A methionine at the end of a helix, offering a partner both its greasy side chain and its polar backbone, was the landmark of this site on allograft inflammatory factor 1.

The target sequence was: MSQTRDLQGGKAFGLLKAQQEERLDEINKQFLDDPKYSSDEDLPSKLEGFKEKYMEFDLNGNGDIDIMSLKRMLEKLGVPKTHLELKKLIGEVSSGSGETFSYPDFLRMMLGKRSAILKMILMYEEKAREKEKPTGPPAKKAISELP

The starting design, a two-helix minibinder of 68 residues, was: SNEGPAERAERLRIRAILMYLLRAEIRRLETRIILYKIFGGGARKTIRDLEQQLRELEQILARLKAQQ

Predicted starting complex, target first:
């Protein structure tokens, strides 16, 4: 019974990985078709590489990475992280409960664009710096800048 | 300047909101850099560009902190 399951378990594992890869390929196709990312150079190559790296992890039934899978991979790579560091990482990537992250979550993080909020902050900073520049000729210097 | 009490209160409120949002953007960028170091497969230029962006955001945060 267990010997037969071990052989069928190996075959079932191969089918699981093939099904997981097929789902990730479908997600990659969605990102390739998304106008939000259409300006990314080498997007097809990036997505294929990200898929390959993501699949090196043990994925749960939803195709997600959990804290233990992340921990095991980082230990294998020789760059272990504390439990708190891993929780923070997952929390920043995850769109859900912060216990796992999905492949779309991972791709959005890797391919992320400047947020509208970040653009607003940068514009505010640029306008503040423009107000500090002298107008008219010649520019007046502060006393600390003179000999 | 010609700033009244209500205008000062609004400016300080905006500054606090911007600092809060900027700290969140910094955390997000730090996370992205970590993931590229793990998953990016030799994306050295991308990592350098992201690290430069991080330094720029940290400088902006420092300037906002210095405003009192």
């Amino acid at each position: 019974m267990s010997q037969t399951r071990d052989l069928q378990g190996g075959k079932a594992f191969g089918l699981l990985k093939a099904q997981q890869e097929e789902r990730l390929d479908e997600i990659n196709k969605q990102f390739l078709d998304d106008p939000k990312y259409s300006s990314d150079e080498d997007l097809p190559s990036k997505l294929e590489g990200f898929k390959e790296k993501y699949m090196e992890f043990d994925l749960n039934g939803n195709g997600d990475i959990d804290i233990m899978s992340l921990k095991r991979m980082l230990e294998k790579l020789g760059v272990p992280k504390t439990h708190l560091e891993l929780k923070k990482l997952i929390g920043e990537v995850s769109s859900g409960s912060g216990e796992t992250f999905s492949y779309p979550d991972f791709l959005r993080m890797m391919l992320g664009k400047r947020s509208a909020i970040l653009k607003m902050i940068l514009m505010y900073e640029e306008k503040a710096r423009e107000k500090e520049k002298p107008t008219g000729p010649p520019a007046k210097k502060a006393i600390s800048e003179l000999p | 300047s010609n700033e009244g009490p209500a205008e000062r209160a609004e400016r300080l409120r905006i500054r606090a909101i911007l600092m809060y949002l900027l700290r969140a953007e910094i955390r997000r960028l730090e996370t992205r850099i970590i993931l590229y170091k793990i998953f990016g497969g030799g994306a050295r230029k991308t990592i350098r560009d992201l690290e430069q962006q991080l330094r720029e955001l940290e400088q902006i945060l420092a300037r906002l902190k210095a405003q009192q």

All structures and effects described here came from computer prediction, and none was confirmed by experiment. The binder's first helix lay across that methionine, target Met110, and its neighbor Met109, while the second met the target around Leu118 and Glu125. Each candidate was built on and compared with the current lead, initially the starting design.

The first candidate combined R28Y and F39L. Binder Arg28 had rested on target Met109, and Phe39 on target Lys53, Phe57 and Phe106. With both mutations present, the binder's grip was predicted to hold, and the lead stayed. Tyr28 kept the old contact, while in a shifted pose Leu39 met target Phe50, Lys53 and Met110. The smaller hydrophobic residue apparently found substitute packing nearby.

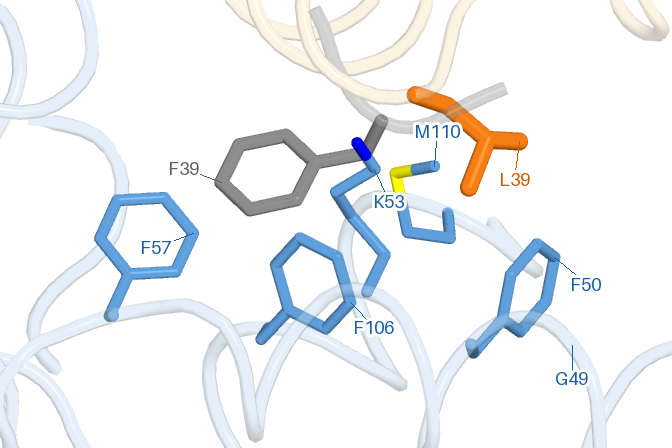
F39L is shown near target Phe50, Lys53, Phe57 and Phe106, with the old side chain gray, the new one orange and target residues blue. The close-ups each come from a single predicted structure, whose polar contacts are dashed; the text follows the consensus of the predictions, so the two can differ.

Next came L21H and Y36W. Binder Leu21 had touched target Ile117, while Tyr36 had lain against target Phe50 and Met110 and hydrogen-bonded to the latter's backbone. With these installed, the design proved a superior binder in the prediction and became the current lead. Both new residues kept the same partners, so the contacts did not explain the gain, though tryptophan's broader ring may have covered that surface more fully.

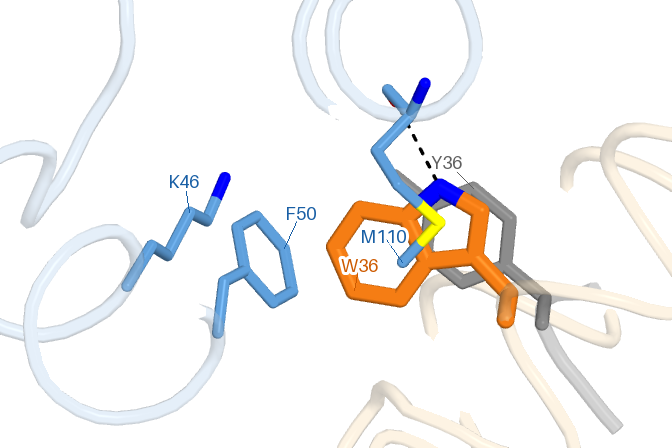
Y36W is shown beside target Lys46, Phe50 and Met110.

H21E, E25Y, R28V and L35M were tried together. Binder His21 had touched target Ile117, Glu25 had engaged target Ser115 and Leu118, and Leu35 had rested on target Met109, which Arg28 only grazed. In computed binding, this variant was essentially unchanged and was not kept. Tyr25 lost the hydrogen bond to Ser115, while Met35 additionally reached target Leu89, Val93, Phe101 and Phe106, suggesting a roomy hydrophobic pocket.

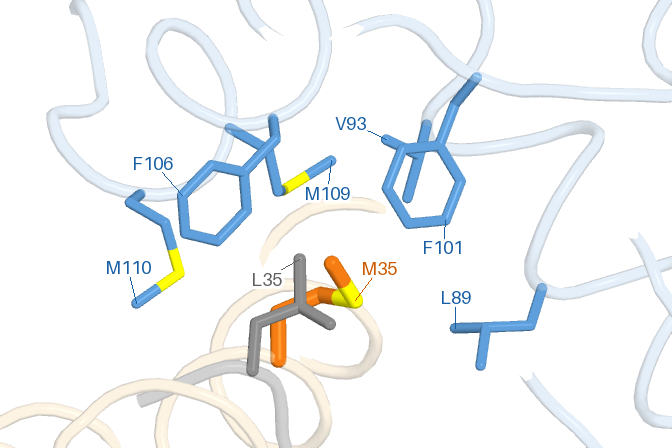
L35M is shown among target Leu89, Val93, Phe101, Phe106 and Met109.

S1W and Q67V altered the binder's ends, where Ser1 had no lasting partner and Gln67 brushed target Ala128 and Glu132. The predicted effect on binding was null, leaving the lead in place. Neither new residue made a steady contact, so the added hydrophobic surface probably went unused.

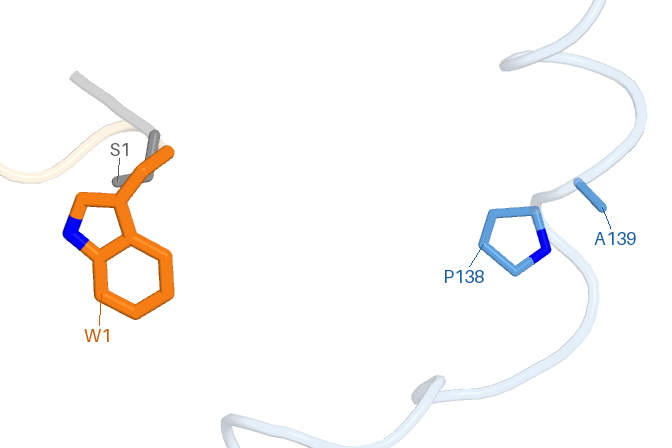
S1W is shown with target Pro138 and Ala139.

Another candidate carried T31H, R32I, I34Y and L57Y. Binder Thr31 had touched target Glu92 and Met109, and Arg32 had hydrogen-bonded to the Met109 backbone. Ile34 had grazed target Leu89, and Leu57 had met target Leu118. Where these mutations were made, predicted affinity fell steeply, and they were discarded. The pose shifted and Tyr34 bonded to the backbone of target Val79, but Ile32 could not replace arginine's hydrogen bond. That loss and the bulk of three new rings were both plausible causes.

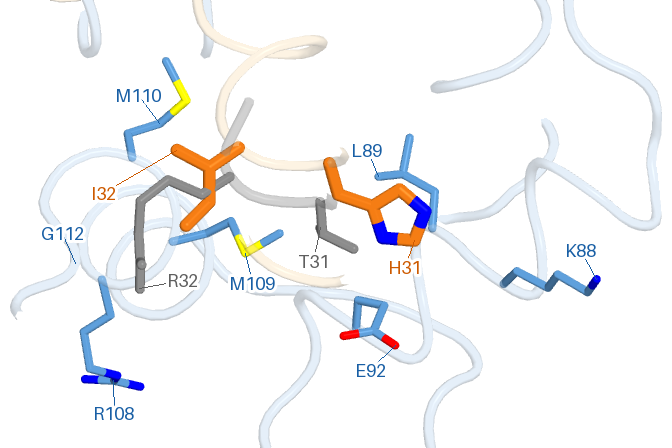
T31H and R32I are shown near target Leu89, Glu92, Met109 and Gly112.

R15I and L22A replaced binder Arg15, which had no steady partner, and Leu22, which leaned on target Ile121. With the pair present, the modelled hold stayed about the same, as did the lead. Ile15 reached target Tyr124, whereas Ala22 only skimmed target Ile117 and Ile121. Packing gained in one place may have offset packing lost in the other.

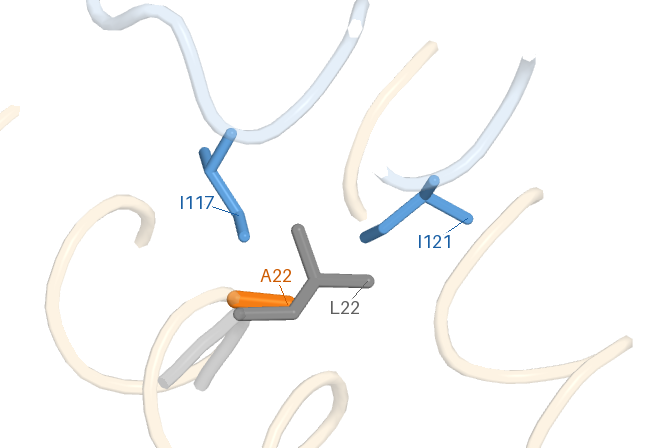
L22A is shown opposite target Ile117 and Ile121.

E7F, E25V, I60L and R63Y followed. Binder Glu7 had been free, Glu25 had bonded to target Ser115, and Ile60 and Arg63 had met target Glu125, the arginine through a salt bridge. With these installed, the design was predicted to be an equivalent binder and was set aside. Leu60 added target Ile121, but the hydrogen bond and salt bridge disappeared. Neither seemed essential, although a new bond from binder Arg28 to the backbone of target Glu92 may have compensated.

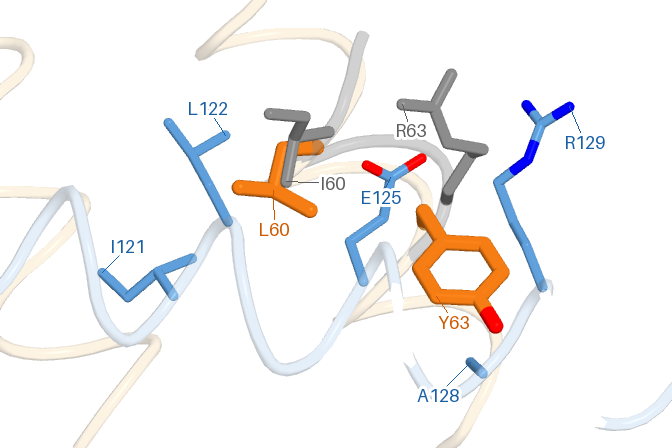
I60L and R63Y are shown with target Ile121, Glu125 and Arg129.

The next set was L18V, E25D, R32E and L64V. Binder Leu18 had covered target Ile121 and Tyr124, Glu25 and Arg32 had bonded to target Ser115 and Met109 respectively, and Leu64 had lacked a partner. In predicted binding, the variant was severely impaired and was dropped. Val18 lost Ile121, and neither Glu32 nor binder Trp36 bonded to the target backbone. A carboxylate probably suited the carbonyl oxygens of a helix end poorly, though R32E was not tested alone.

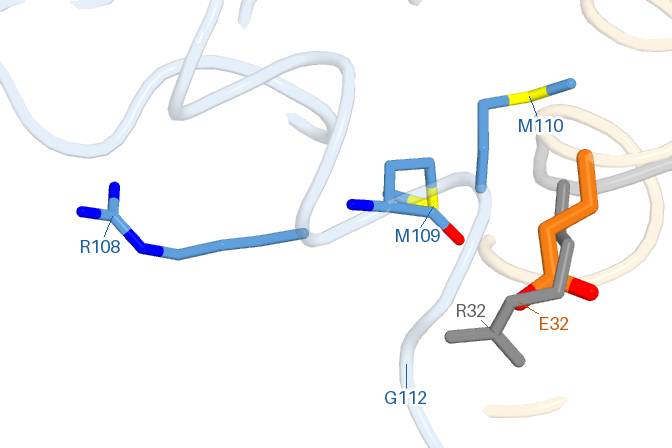
R32E is shown beside target Arg108, Met109, Met110 and Gly112.

S1A, R27N, R32Q and W36E changed the binder's free Ser1, its Arg27, salt-bridged to target Glu92, and its Arg32 and Trp36, bonded to the backbone of target Met109 and Met110. The computed effect was strongly unfavorable, and the lead stood. Gln32 still bonded to the backbone, but Asn27 lost the salt bridge, and Glu36 lost both its hydrogen bond and target Phe50. Trading an aromatic ring for a charge on this hydrophobic surface was a likely contributor.

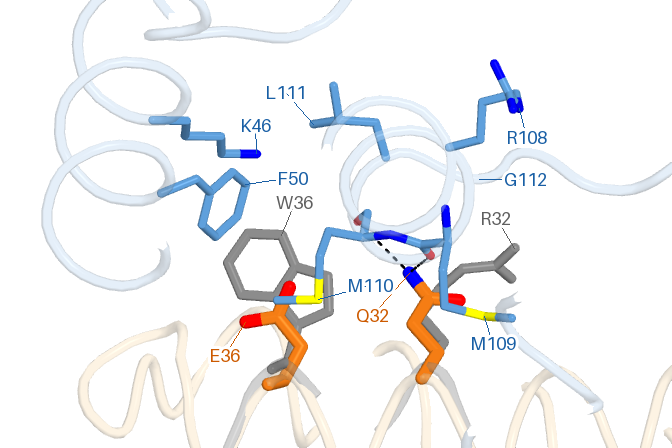
R32Q and W36E are shown with target Phe50, Met109, Met110 and Gly112.

R32Q was then paired with E25F, replacing the binder side chains bonded to target Met109 and Ser115. Where these two were made, predicted affinity was preserved, with no change of lead. Phe25 lay on target Ser115, Ile117 and Leu118, and Gln32 bonded to the backbone of target Met109, Met110 and Gly112. A neutral hydrogen-bond donor thus appeared adequate, which pointed to the other mutations as the source of the preceding loss.

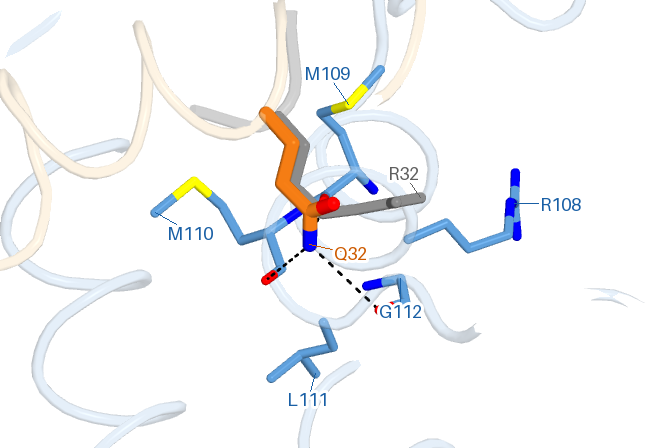
R32Q is shown near target Met109, Met110 and Gly112.

R32K, I60A and Q67M came together. Binder Arg32 had engaged target Met109 and Gly112, Ile60 had touched target Glu125, and Gln67 had hovered by target Ala128 and Glu132. Provided all three were present, the binder's hold was predicted to tighten, and this became the current lead. Lys32 bonded to the Gly112 backbone, Ala60 met target Ile121, and Met67 and binder Arg11 reached target Tyr124. The pose had shifted, perhaps seating both helices better on that hydrophobic stretch, but no single mutation could be credited.

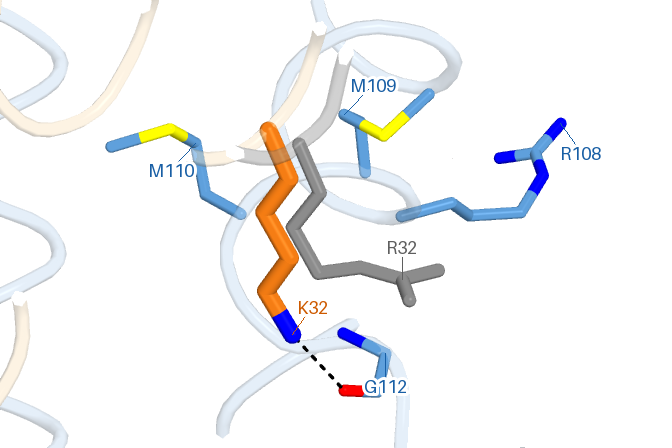
R32K is shown with target Met109, Met110 and Gly112.

On that lead, I34L, R44E and M67Q replaced binder Ile34, which grazed target Lys81 and Leu89, the unengaged Arg44, and Met67, which lay on target Tyr124. With these installed, the design was an equivalent binder in the model and was not retained. Leu34 settled on Leu89, and Gln67 both touched and hydrogen-bonded to Tyr124. Methionine therefore seemed dispensable at position 67.

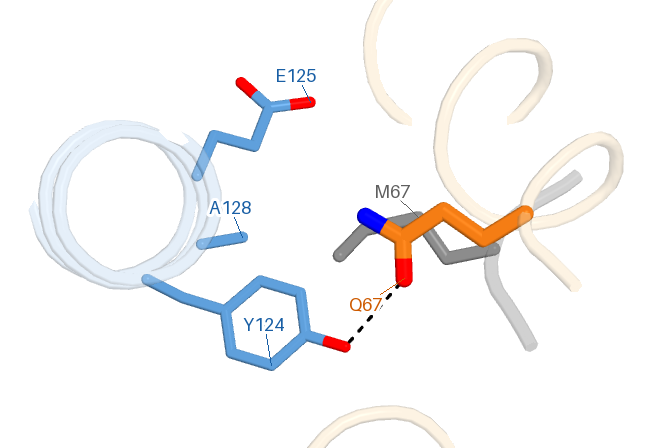
M67Q is shown beside target Tyr124, Glu125 and Ala128.

I14L, L35R and A60S changed binder residues that had rested on target Tyr124, Met109 and Ile121, respectively. In computed binding, the variant was greatly impaired and was rejected. It could not be placed reliably on the target, so no new contacts could be read. The likeliest inference was that Arg35 brought a charge into a hydrophobic pocket, where shedding its water would be costly.

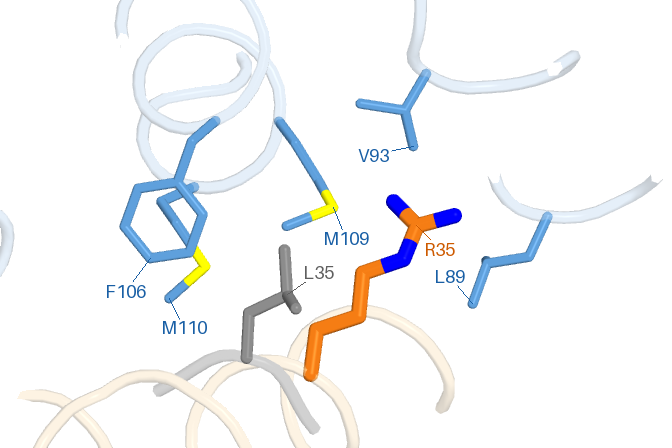
L35R is shown with target Leu89, Val93, Phe106, Met109 and Met110.

A further candidate joined S1Y, R28K, W36E and E56M. Binder Ser1 had brushed target Lys131, Arg28 had touched target Met109, Trp36 had covered target Lys46, Phe50 and Met110, and Glu56 had paired with target Arg114. The predicted effect was unfavorable, and the lead was unchanged. Glu36 kept only its packing on Met110, while Met56 exchanged the salt bridge for target Leu118. Loss of the ring and its backbone bond was again a probable factor.

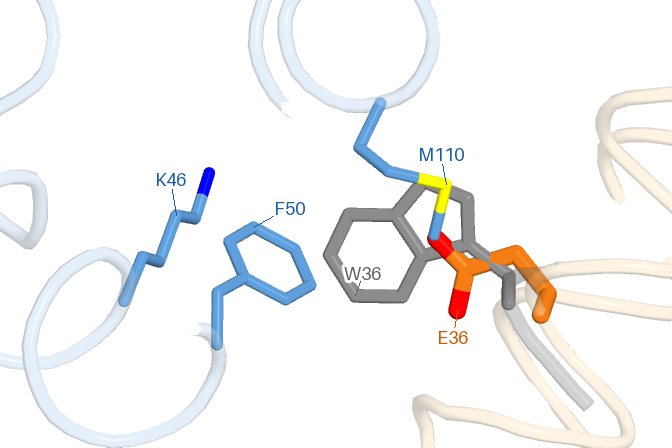
W36E is shown against target Lys46, Phe50 and Met110.

L35V, W36V and M67W replaced binder Leu35 on target Met109, Trp36 on the patch around target Phe50, and Met67 on target Tyr124. Where these were made, modelled affinity slipped, and none was kept. Val35 touched target Phe106 and Met109, Val36 retained only target Met110, without a hydrogen bond, and Trp67 made glancing contact. Hydrophobic character alone seemed insufficient at position 36, although the other mutations may have shared the cost.

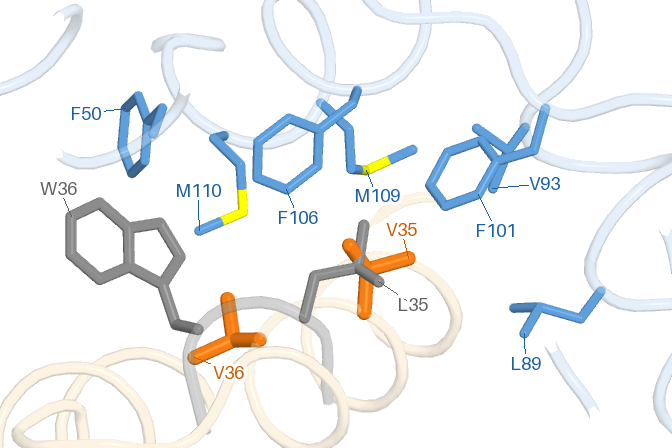
L35V and W36V are shown among target Phe50, Phe106, Met109 and Met110.

T31Y and F39Q altered binder Thr31, which touched target Leu89 and Glu92, and Phe39, which nestled among target Lys53, Tyr54, Phe57 and Phe106. With both present, the binder's hold was predicted to loosen, so the lead remained. Tyr31 met target Lys81 and Leu89, and Gln39 touched only target Phe50. A polar amide probably served this aromatic cluster less well than leucine had, though bulk at position 31 could also have mattered.

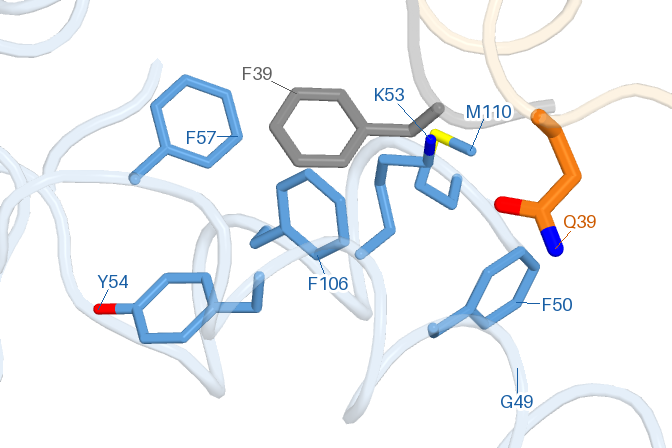
F39Q is shown near target Phe50, Lys53, Tyr54, Phe57 and Phe106.

R15L, H21F, L22A and E30R all lay in the binder's first helix. Arg15 had touched target Tyr124, His21 target Ile117, and Leu22 target Ile117 and Ile121, while Glu30 had no steady partner. With these installed, the design was predicted to be a superior binder and took the lead. Leu15 and Phe21 kept their predecessors' partners, Ala22 made only light contact, and Arg30 stayed free. More hydrophobic side chains against Tyr124 and Ile117 may have helped in this combination, as may a new bond from binder Arg28 to the backbone of target Lys113.

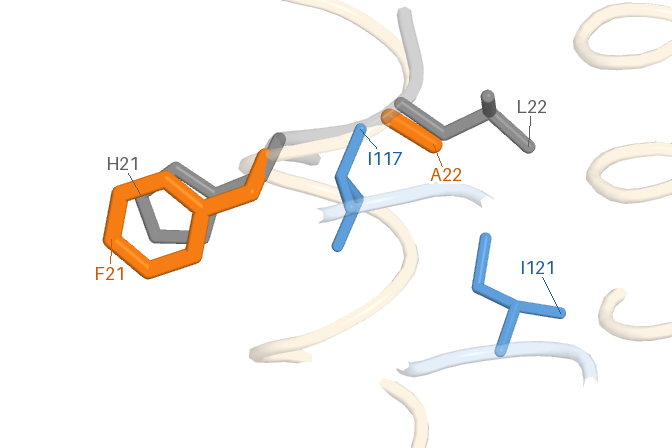
L22A and H21F are shown with target Ile117 and Ile121.

That candidate was the best overall, with predicted binding far better than the start's. It carried R15L, L21F, L22A, E30R, R32K, Y36W, I60A and Q67M.

Its sequence was: SNEGPAERAERLRILAILMYFARAEIRRLRTKIILWKIFGGGARKTIRDLEQQLRELEQALARLKAMQ

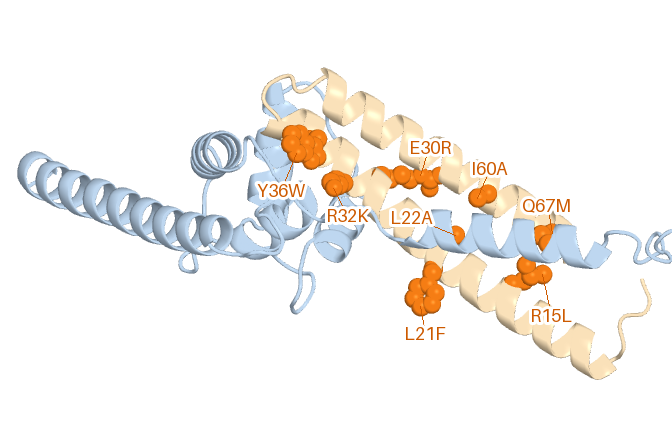
The whole final complex is shown with the target pale blue, the binder pale orange and the side chains that differ from the start as orange spheres.

Because mutations always came in groups, the preferences at single positions remained inferences. The predictions favored a binder anchored by positions 32, 35, 36 and 39 around target Met109 and Met110. Position 32 called for a hydrogen-bond donor able to reach the target backbone, such as lysine, arginine or glutamine. Position 35 suited leucine or methionine, position 36 a large aromatic donor such as tryptophan, and position 39 phenylalanine or leucine. A second, hydrophobic patch along target Ile117, Ile121 and Tyr124 was best matched by nonpolar side chains at binder positions 14, 15, 18 and 21, with alanine sufficient at 22 and 60.

Binder positions 25 and 28 accepted varied replacements, and added bulk at the free amino terminus brought no evident benefit. The predictions disfavored candidates with a charge at 35, glutamate or isoleucine at 32, glutamate or valine at 36, a polar amide at 39, or a ring in place of the compact threonine at 31.